Side-chain changes in a nanobody directed at a bacterial (2Fe-2S)-binding protein

The surface covered by the nanobody was a largely hydrophobic patch on the (2Fe-2S)-binding protein of a Gracilibacteria bacterium, built mostly from loops and including acidic side chains. All structures and effects on binding described here came from computational prediction, not from experiment.

Target sequence: MTQLRIENNKGELIKEVPIDVGRVLLSQLESHDIEIPNACRTGMCAACMCKIVSGSEHVIKNLRGEPAFPLGEDEVMTCIAGVKETDETIVLQTLYE

Starting nanobody sequence: QVQLVESGGGLVQVGGSLRLSCVVSGSVSIIFRMGWYRQAPGKRREMVADIFMFDFTAYAGSVKGRFTISRDNAKKTSYLQMNNVKPEDTGVYYCRLHSTGDYWGQGTQVTVSS

This is the structural model for those sequences.
């Protein structure tokens, strides 16, 4: 179907992977050997946060829990977020070095 | 009840350094995120730096490598160390706190002179 595109915080491509609806983003990324920082995995600590560059309307920010604080429009905690089925590529950037 | 008070702003020469502080007063529980934002005249307020639980930090691209955010939980204080400042760093700098609520300070002016 469509792809999840992951970029580093400078906008350089890390990898494009098939979208897997129903799984949290962090798990999808880890299954393709993409390392995203994480700690709590419950939407509290923001270690797993990424920036949404495009496709934010297709991101479910609370698939497996609620963020502990309000997120900006382009912010997503990959440990609790997922994606809807869509024909558009969703682009995320890592937030930390 | 919760107040954020910024300090440390002022005039600084291009290439110089300045350290901003933000003290949180009042009763706060868990602090999820503290941040610094800035607003130049005629522009929208923009993110400069954030520090999260466990001290994960994020920076705007324009300040990466020059600014450092830190905090002291015992003093309920956030710091922004500004090094190698540029004219485009001029603006009002605001502290932000995410706890049980979303709070902003009143701002402190930073002016970079050439």
């Amino acid at each position: 179907m469509t792809q999840l595109r992951i970029e580093n915080n400078k906008g350089e491509l890390i990898k494009e992977v098939p979208i897997d609806v129903g799984r949290v983003l962090l798990s999808q990324l880890e299954s393709h050997d993409i390392e995203i920082p994480n700690a709590c995995r419950t939407g509290m600590c923001a270690a797993c946060m990424c920036k949404i560059v495009s496709g934010s309307e297709h991101v479910i920010k609370n698939l497996r829990g609620e963020p502990a604080f309000p997120l900006g429009e382009d912010e997503v905690m990959t440990c609790i977020a997922g994606v809807k089925e869509t024909d558009e590529t969703i682009v995320l950037q890592t937030l930390y070095e | 009840q919760v107040q954020l008070v910024e300090s440390g702003g002022g005039l600084v020469q291009v290439g110089g350094s300045l350290r901003l502080s933000c003290v949180v007063s009042g009763s706060v529980s868990i602090i999820f995120r503290m941040g610094w934002y800035r607003q130049a005249p005629g522009k929208r307020r923009e993110m400069v730096a954030d520090i999260f639980m466990f001290d994960f930090t994020a920076y705007a691209g324009s300040v990466k490598g020059r600014f450092t955010i830190s905090r002291d939980n015992a003093k309920k204080t956030s710091y922004l160390q500004m090094n190698n400042v540029k004219p485009e760093d001029t603006g009002v700098y605001y502290c932000r706190l995410h706890s049980t609520g979303d709070y902003w300070g009143q701002g402190t002016q930073v002016t970079v002179s050439s």

Residues were numbered sequentially along each chain, not by an antibody scheme. In the starting model, binder F32 and R33 in CDR1, F52 in CDR2 and H98 in CDR3 gathered around target F69, while CDR2 also covered target M44 to A47, L95 and Y96. Binder R33 and K64 formed salt bridges with target E75 and E97, respectively. Each mutant carried a change in the binder and was compared with the parent sequence, meaning the best design at that point.

1. In the T57→D mutant, the predicted interaction with the target was weakened. This CDR2 threonine had only grazed target Y96, and the mutant could not be placed reliably on the target. A charged side chain may have been unfavorable beside the hydrophobic patch.

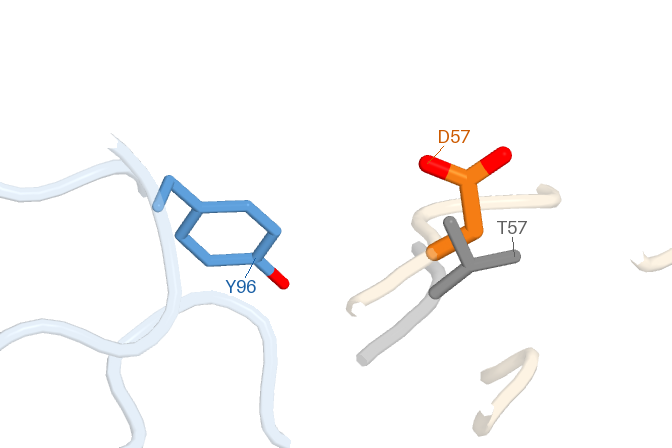
The T57→D change beside target Y96, with the old side chain in gray, the new one in orange and the target in blue. Only one of the repeated predictions is pictured each time, with dashes for its possible hydrogen bonds; the description keeps to bonds found in a majority of the models.

2. With M53→I in place, predicted binding fell. The CDR2 methionine had rested against target M44 and C45, whereas isoleucine yielded no dependable model of the complex. A flexible, unbranched side chain probably followed this target loop better than a shorter, β-branched one.

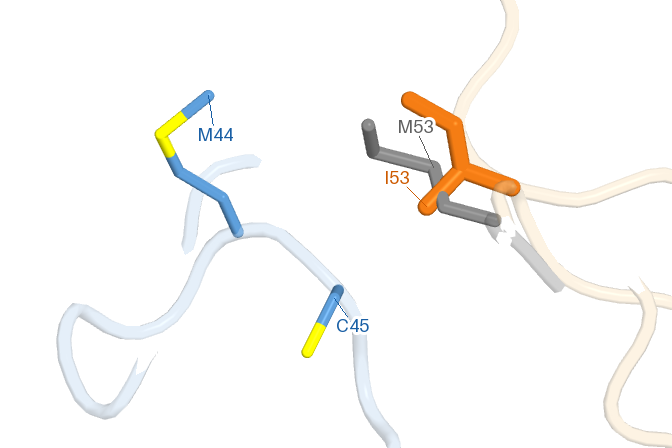
The M53→I change with target M44 and C45.

3. As long as F54→L was included, the binder was expected to outbind the parent sequence. Phenylalanine at this CDR2 position had touched target A39 and C45, while leucine met only C45. The contacts alone did not explain the gain, although a smaller hydrophobic group may have fitted more easily. The change was carried forward.

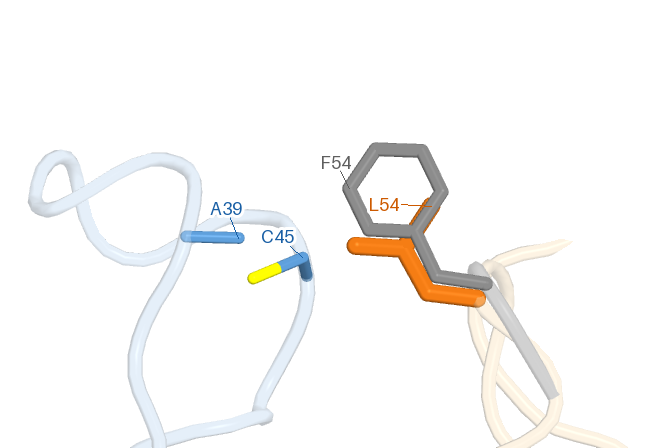
The F54→L change with target A39 and C45.

4. When M53→I was introduced again, now alongside L54, the modelled complex was weaker. Isoleucine held on to target C45 but no longer reached M44, and binder F56 lost contact with target P37. The setback in both backgrounds suggested that the reach of methionine mattered.

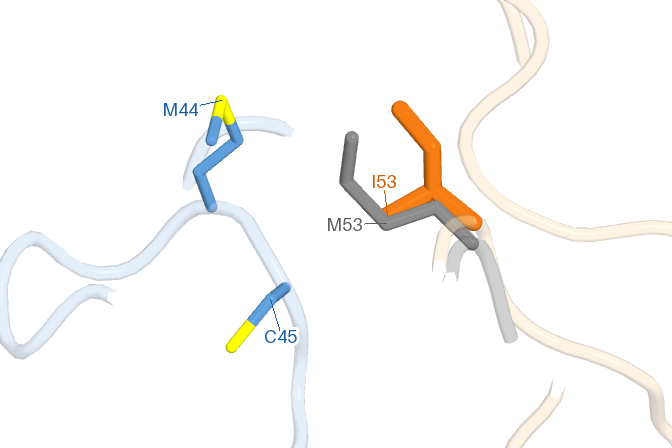
The M53→I change in the L54 background, with target M44 and C45.

5. In the L54→W mutant, the computed interaction was greatly weakened. Leucine had lain against target C45, but no credible binding arrangement emerged for tryptophan. The order of preference, leucine over phenylalanine over tryptophan, pointed to limited room at this site.

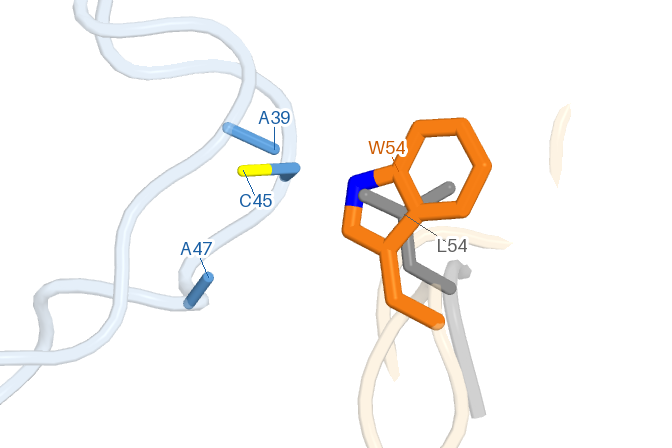
The L54→W change with target A39, C45 and A47.

6. With F52→W in place, predicted binding fell sharply. This CDR2 phenylalanine had sat at the heart of the interface, among target A46, M49, F69, L95 and Y96. The mutant could not be positioned with confidence, plausibly because the larger indole overfilled a hollow suited to a phenyl ring.

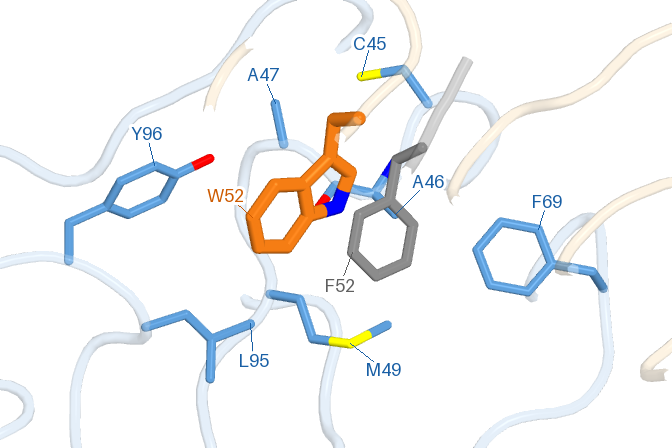
The F52→W change amid target A46, M49, F69, L95 and Y96.

7. With F32→Y included, the binder was expected to track the parent sequence closely. Tyrosine reproduced the packing of the CDR1 phenylalanine against target M44, A68 and F69. The added hydroxyl appeared to be tolerated without offering any advantage, and F32 was retained.

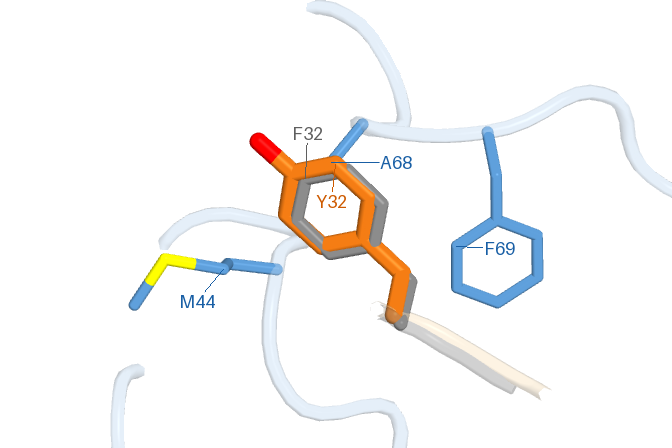
The F32→Y change with target M44, A68 and F69.

8. When F32→D was introduced, the predicted complex was far weaker. The ring that had covered target M44, A68 and F69 was gone, and no reliable bound structure was obtained. Aspartate, being short and costly to remove from water, was presumably a poor partner for these nonpolar residues.

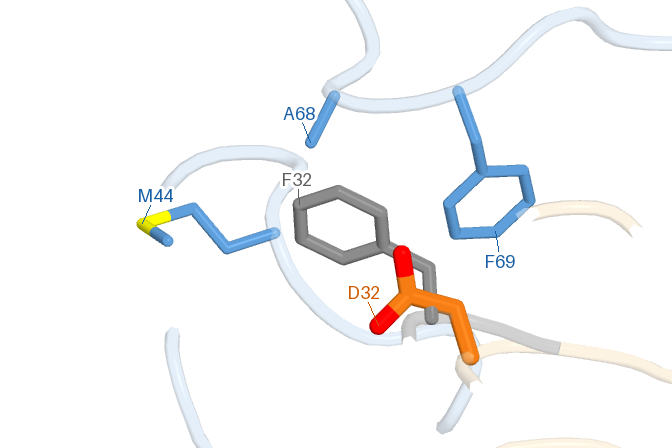
The F32→D change with target M44, A68 and F69.

9. In the R33→L mutant, the modelled interaction was severely weakened. The CDR1 arginine had both leaned on target F69 and paired with target E75, and with leucine the placement of the binder became uncertain. Leucine offered nonpolar surface but no positive charge, which may have left E75 uncompensated near the similarly charged binder D50.

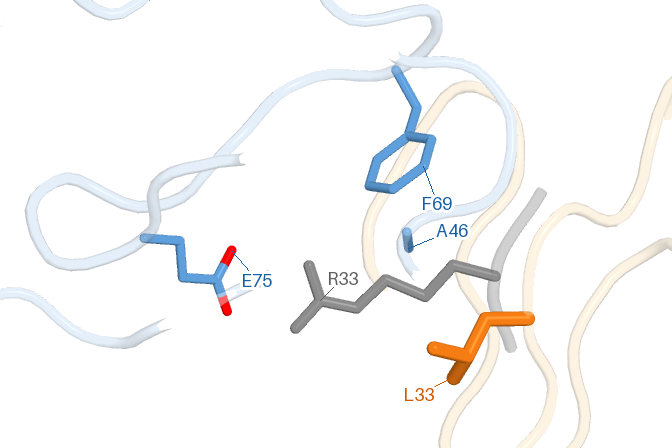
The R33→L change with target A46, F69 and E75.

10. With H98→S in place, predicted binding rose. Serine kept this CDR3 position in contact with target F69, while binder R96 gained a salt bridge to target E75 and binder D102 settled against target P70. Contacts of binder R33 with target F69 and of binder F56 with target P37 disappeared. The smaller residue may have let CDR3 approach more closely, and it joined L54 in the parent sequence.

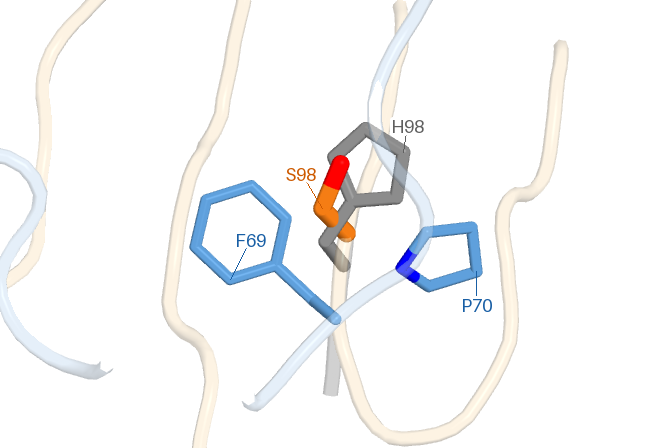
The H98→S change with target F69 and P70.

11. A binder that included F56→Y was expected to perform much like the parent sequence. Tyrosine preserved the CDR2 contacts with target A47 and Y96 and added one with P37, while the salt bridge from binder R96 to target E75 was lost. These differences were perhaps minor or offsetting, and F56 was kept.

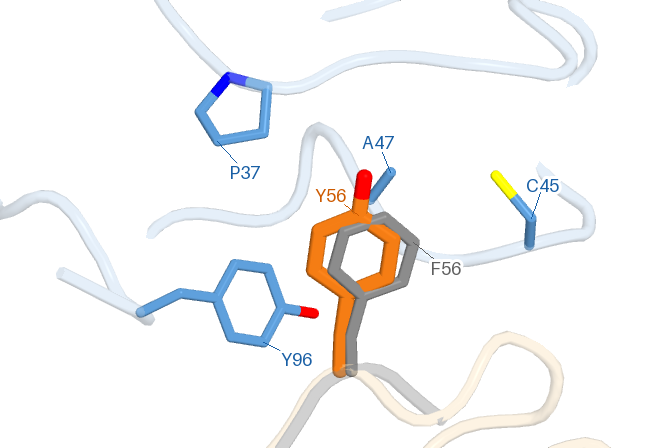
The F56→Y change with target P37, A47 and Y96.

12. When F56→T was introduced, the computed complex was much weaker. Threonine still touched target Y96 but fell short of A47. The disruption spread, as binder F52 parted from target F69 and Y96, and binder A58 from target Y96. An aromatic ring at position 56 therefore seemed to help seat the neighboring CDR2 residues.

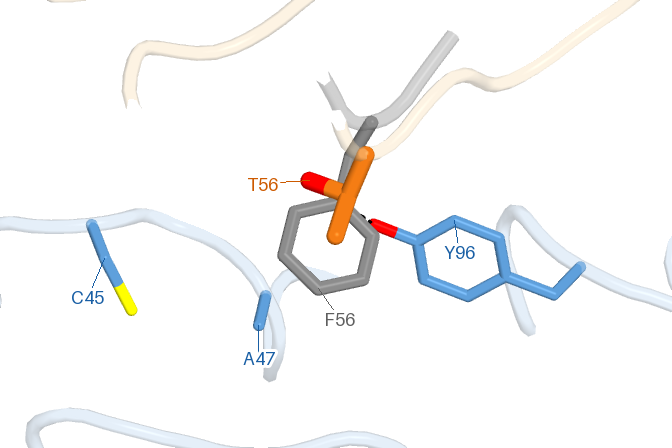
The F56→T change with target C45, A47 and Y96.

13. In the F32→V mutant, the predicted interaction was greatly weakened. Valine retained target F69 but missed M44 and A68. Binder M53 also lost target M44, and binder R96 its salt bridge to target E75, although binder F56 and K64 gained packing against target P37 and E97, respectively. Together with the tyrosine and aspartate results, this suggested that position 32 needed the breadth of a ring as well as nonpolar character.

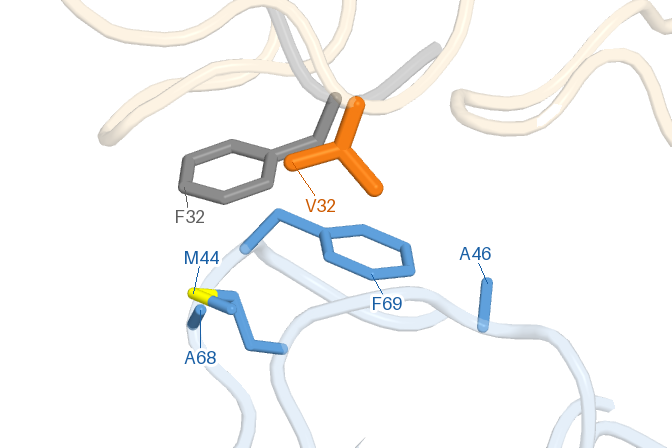
The F32→V change with target M44, A68 and F69.

14. With R33→N in place, modelled binding dropped steeply. Arginine had formed a salt bridge with target E75, and the short, neutral asparagine gave no trustworthy complex. Since neither a polar nor a hydrophobic substitute had served, the charge and length of arginine were probably what counted.

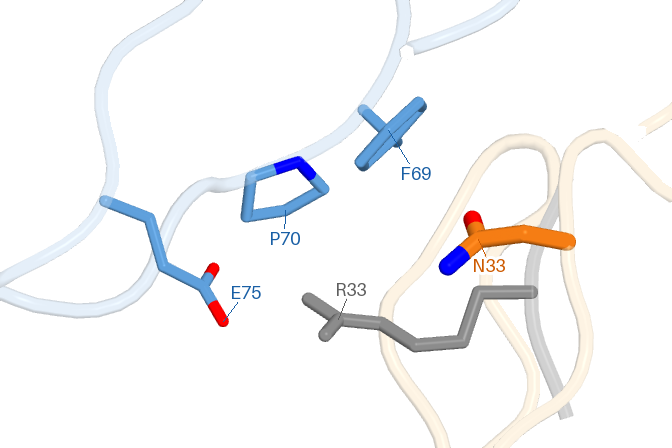
The R33→N change with target F69, P70 and E75.

15. As long as S98→W was included, the binder was predicted to underperform the parent sequence. Tryptophan still met target F69, but binder R96 and D102 lost target E75 and P70, respectively. Binder R33 regained target F69, binder F56 regained target P37, and binder D50 was no longer close to target E75, yet these did not compensate. Much of the pattern seen with histidine had returned, consistent with bulk holding CDR3 away from the target.

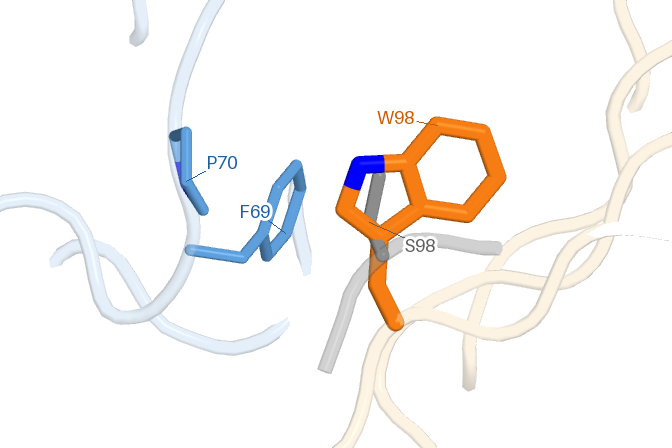
The S98→W change with target F69 and P70.

16. When T57→I was introduced, the predicted complex was tighter. Isoleucine, like threonine, only brushed target Y96, so the contacts offered no explanation. Given the loss with aspartate, a more hydrophobic, β-branched residue may have favored the local conformation of CDR2. The change was added to the parent sequence.

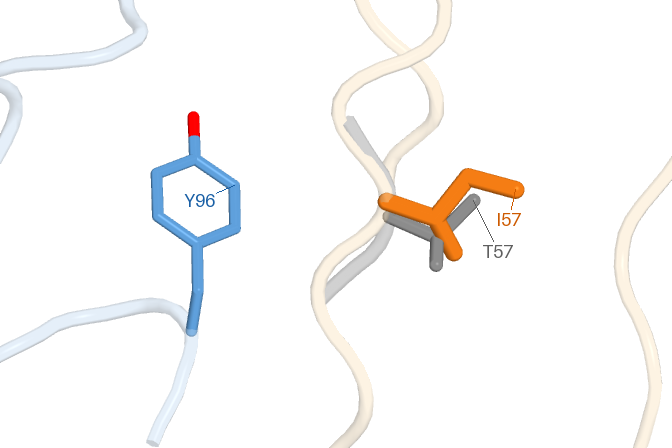
The T57→I change beside target Y96.

17. In the R96→Y mutant, the computed interaction was severely weakened. The CDR3 arginine had paired with target E75, whereas tyrosine made no lasting contact with the target. Binder F52 lost target L95 and binder S98 lost target F69, while binder F56 gained target P37. Because the same salt bridge had vanished in F56→Y at no evident cost, this wider disturbance probably contributed.

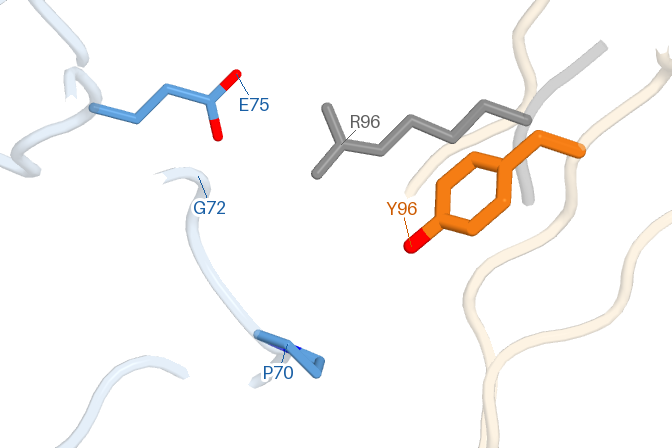
The R96→Y change with target P70, G72 and E75.

The best design overall was F54→L/T57→I/H98→S, which had a confidently modelled interface and was predicted to bind far better than the starting nanobody.

Final nanobody sequence: QVQLVESGGGLVQVGGSLRLSCVVSGSVSIIFRMGWYRQAPGKRREMVADIFMLDFIAYAGSVKGRFTISRDNAKKTSYLQMNNVKPEDTGVYYCRLSSTGDYWGQGTQVTVSS

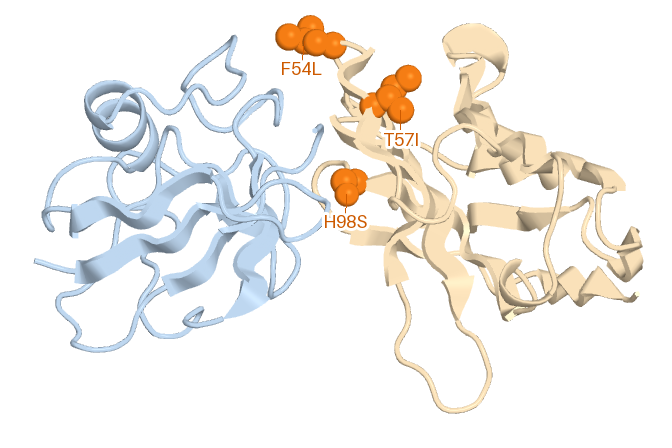
The whole final complex, with the target in pale blue, the binder in pale orange and the side chains of F54→L/T57→I/H98→S as orange spheres.

Taken together, the predictions favored a binder that laid aromatic rings over the hydrophobic surface around target M44, F69 and Y96. This meant phenylalanine at binder position 52 and phenylalanine or tyrosine at 32 and 56, supported by a flexible methionine at 53. They also favored arginines at binder positions 33 and 96, facing target E75. Around this core, the binder fared best with a moderately sized leucine at 54, a small serine at 98 and a hydrophobic isoleucine at 57, the last for reasons the contacts did not reveal. Binder A58, K64 and D102 also met the target, and binder D50 remained near target E75, but none of these was varied.

The predictions disfavored tryptophan at binder positions 52, 54 and 98, small residues in place of the rings at 32 and 56, isoleucine at 53, aspartate at 32 or 57, and neutral replacements for either arginine. In these models, the target rewarded side chains matched in size and charge to their sites more than it rewarded added bulk.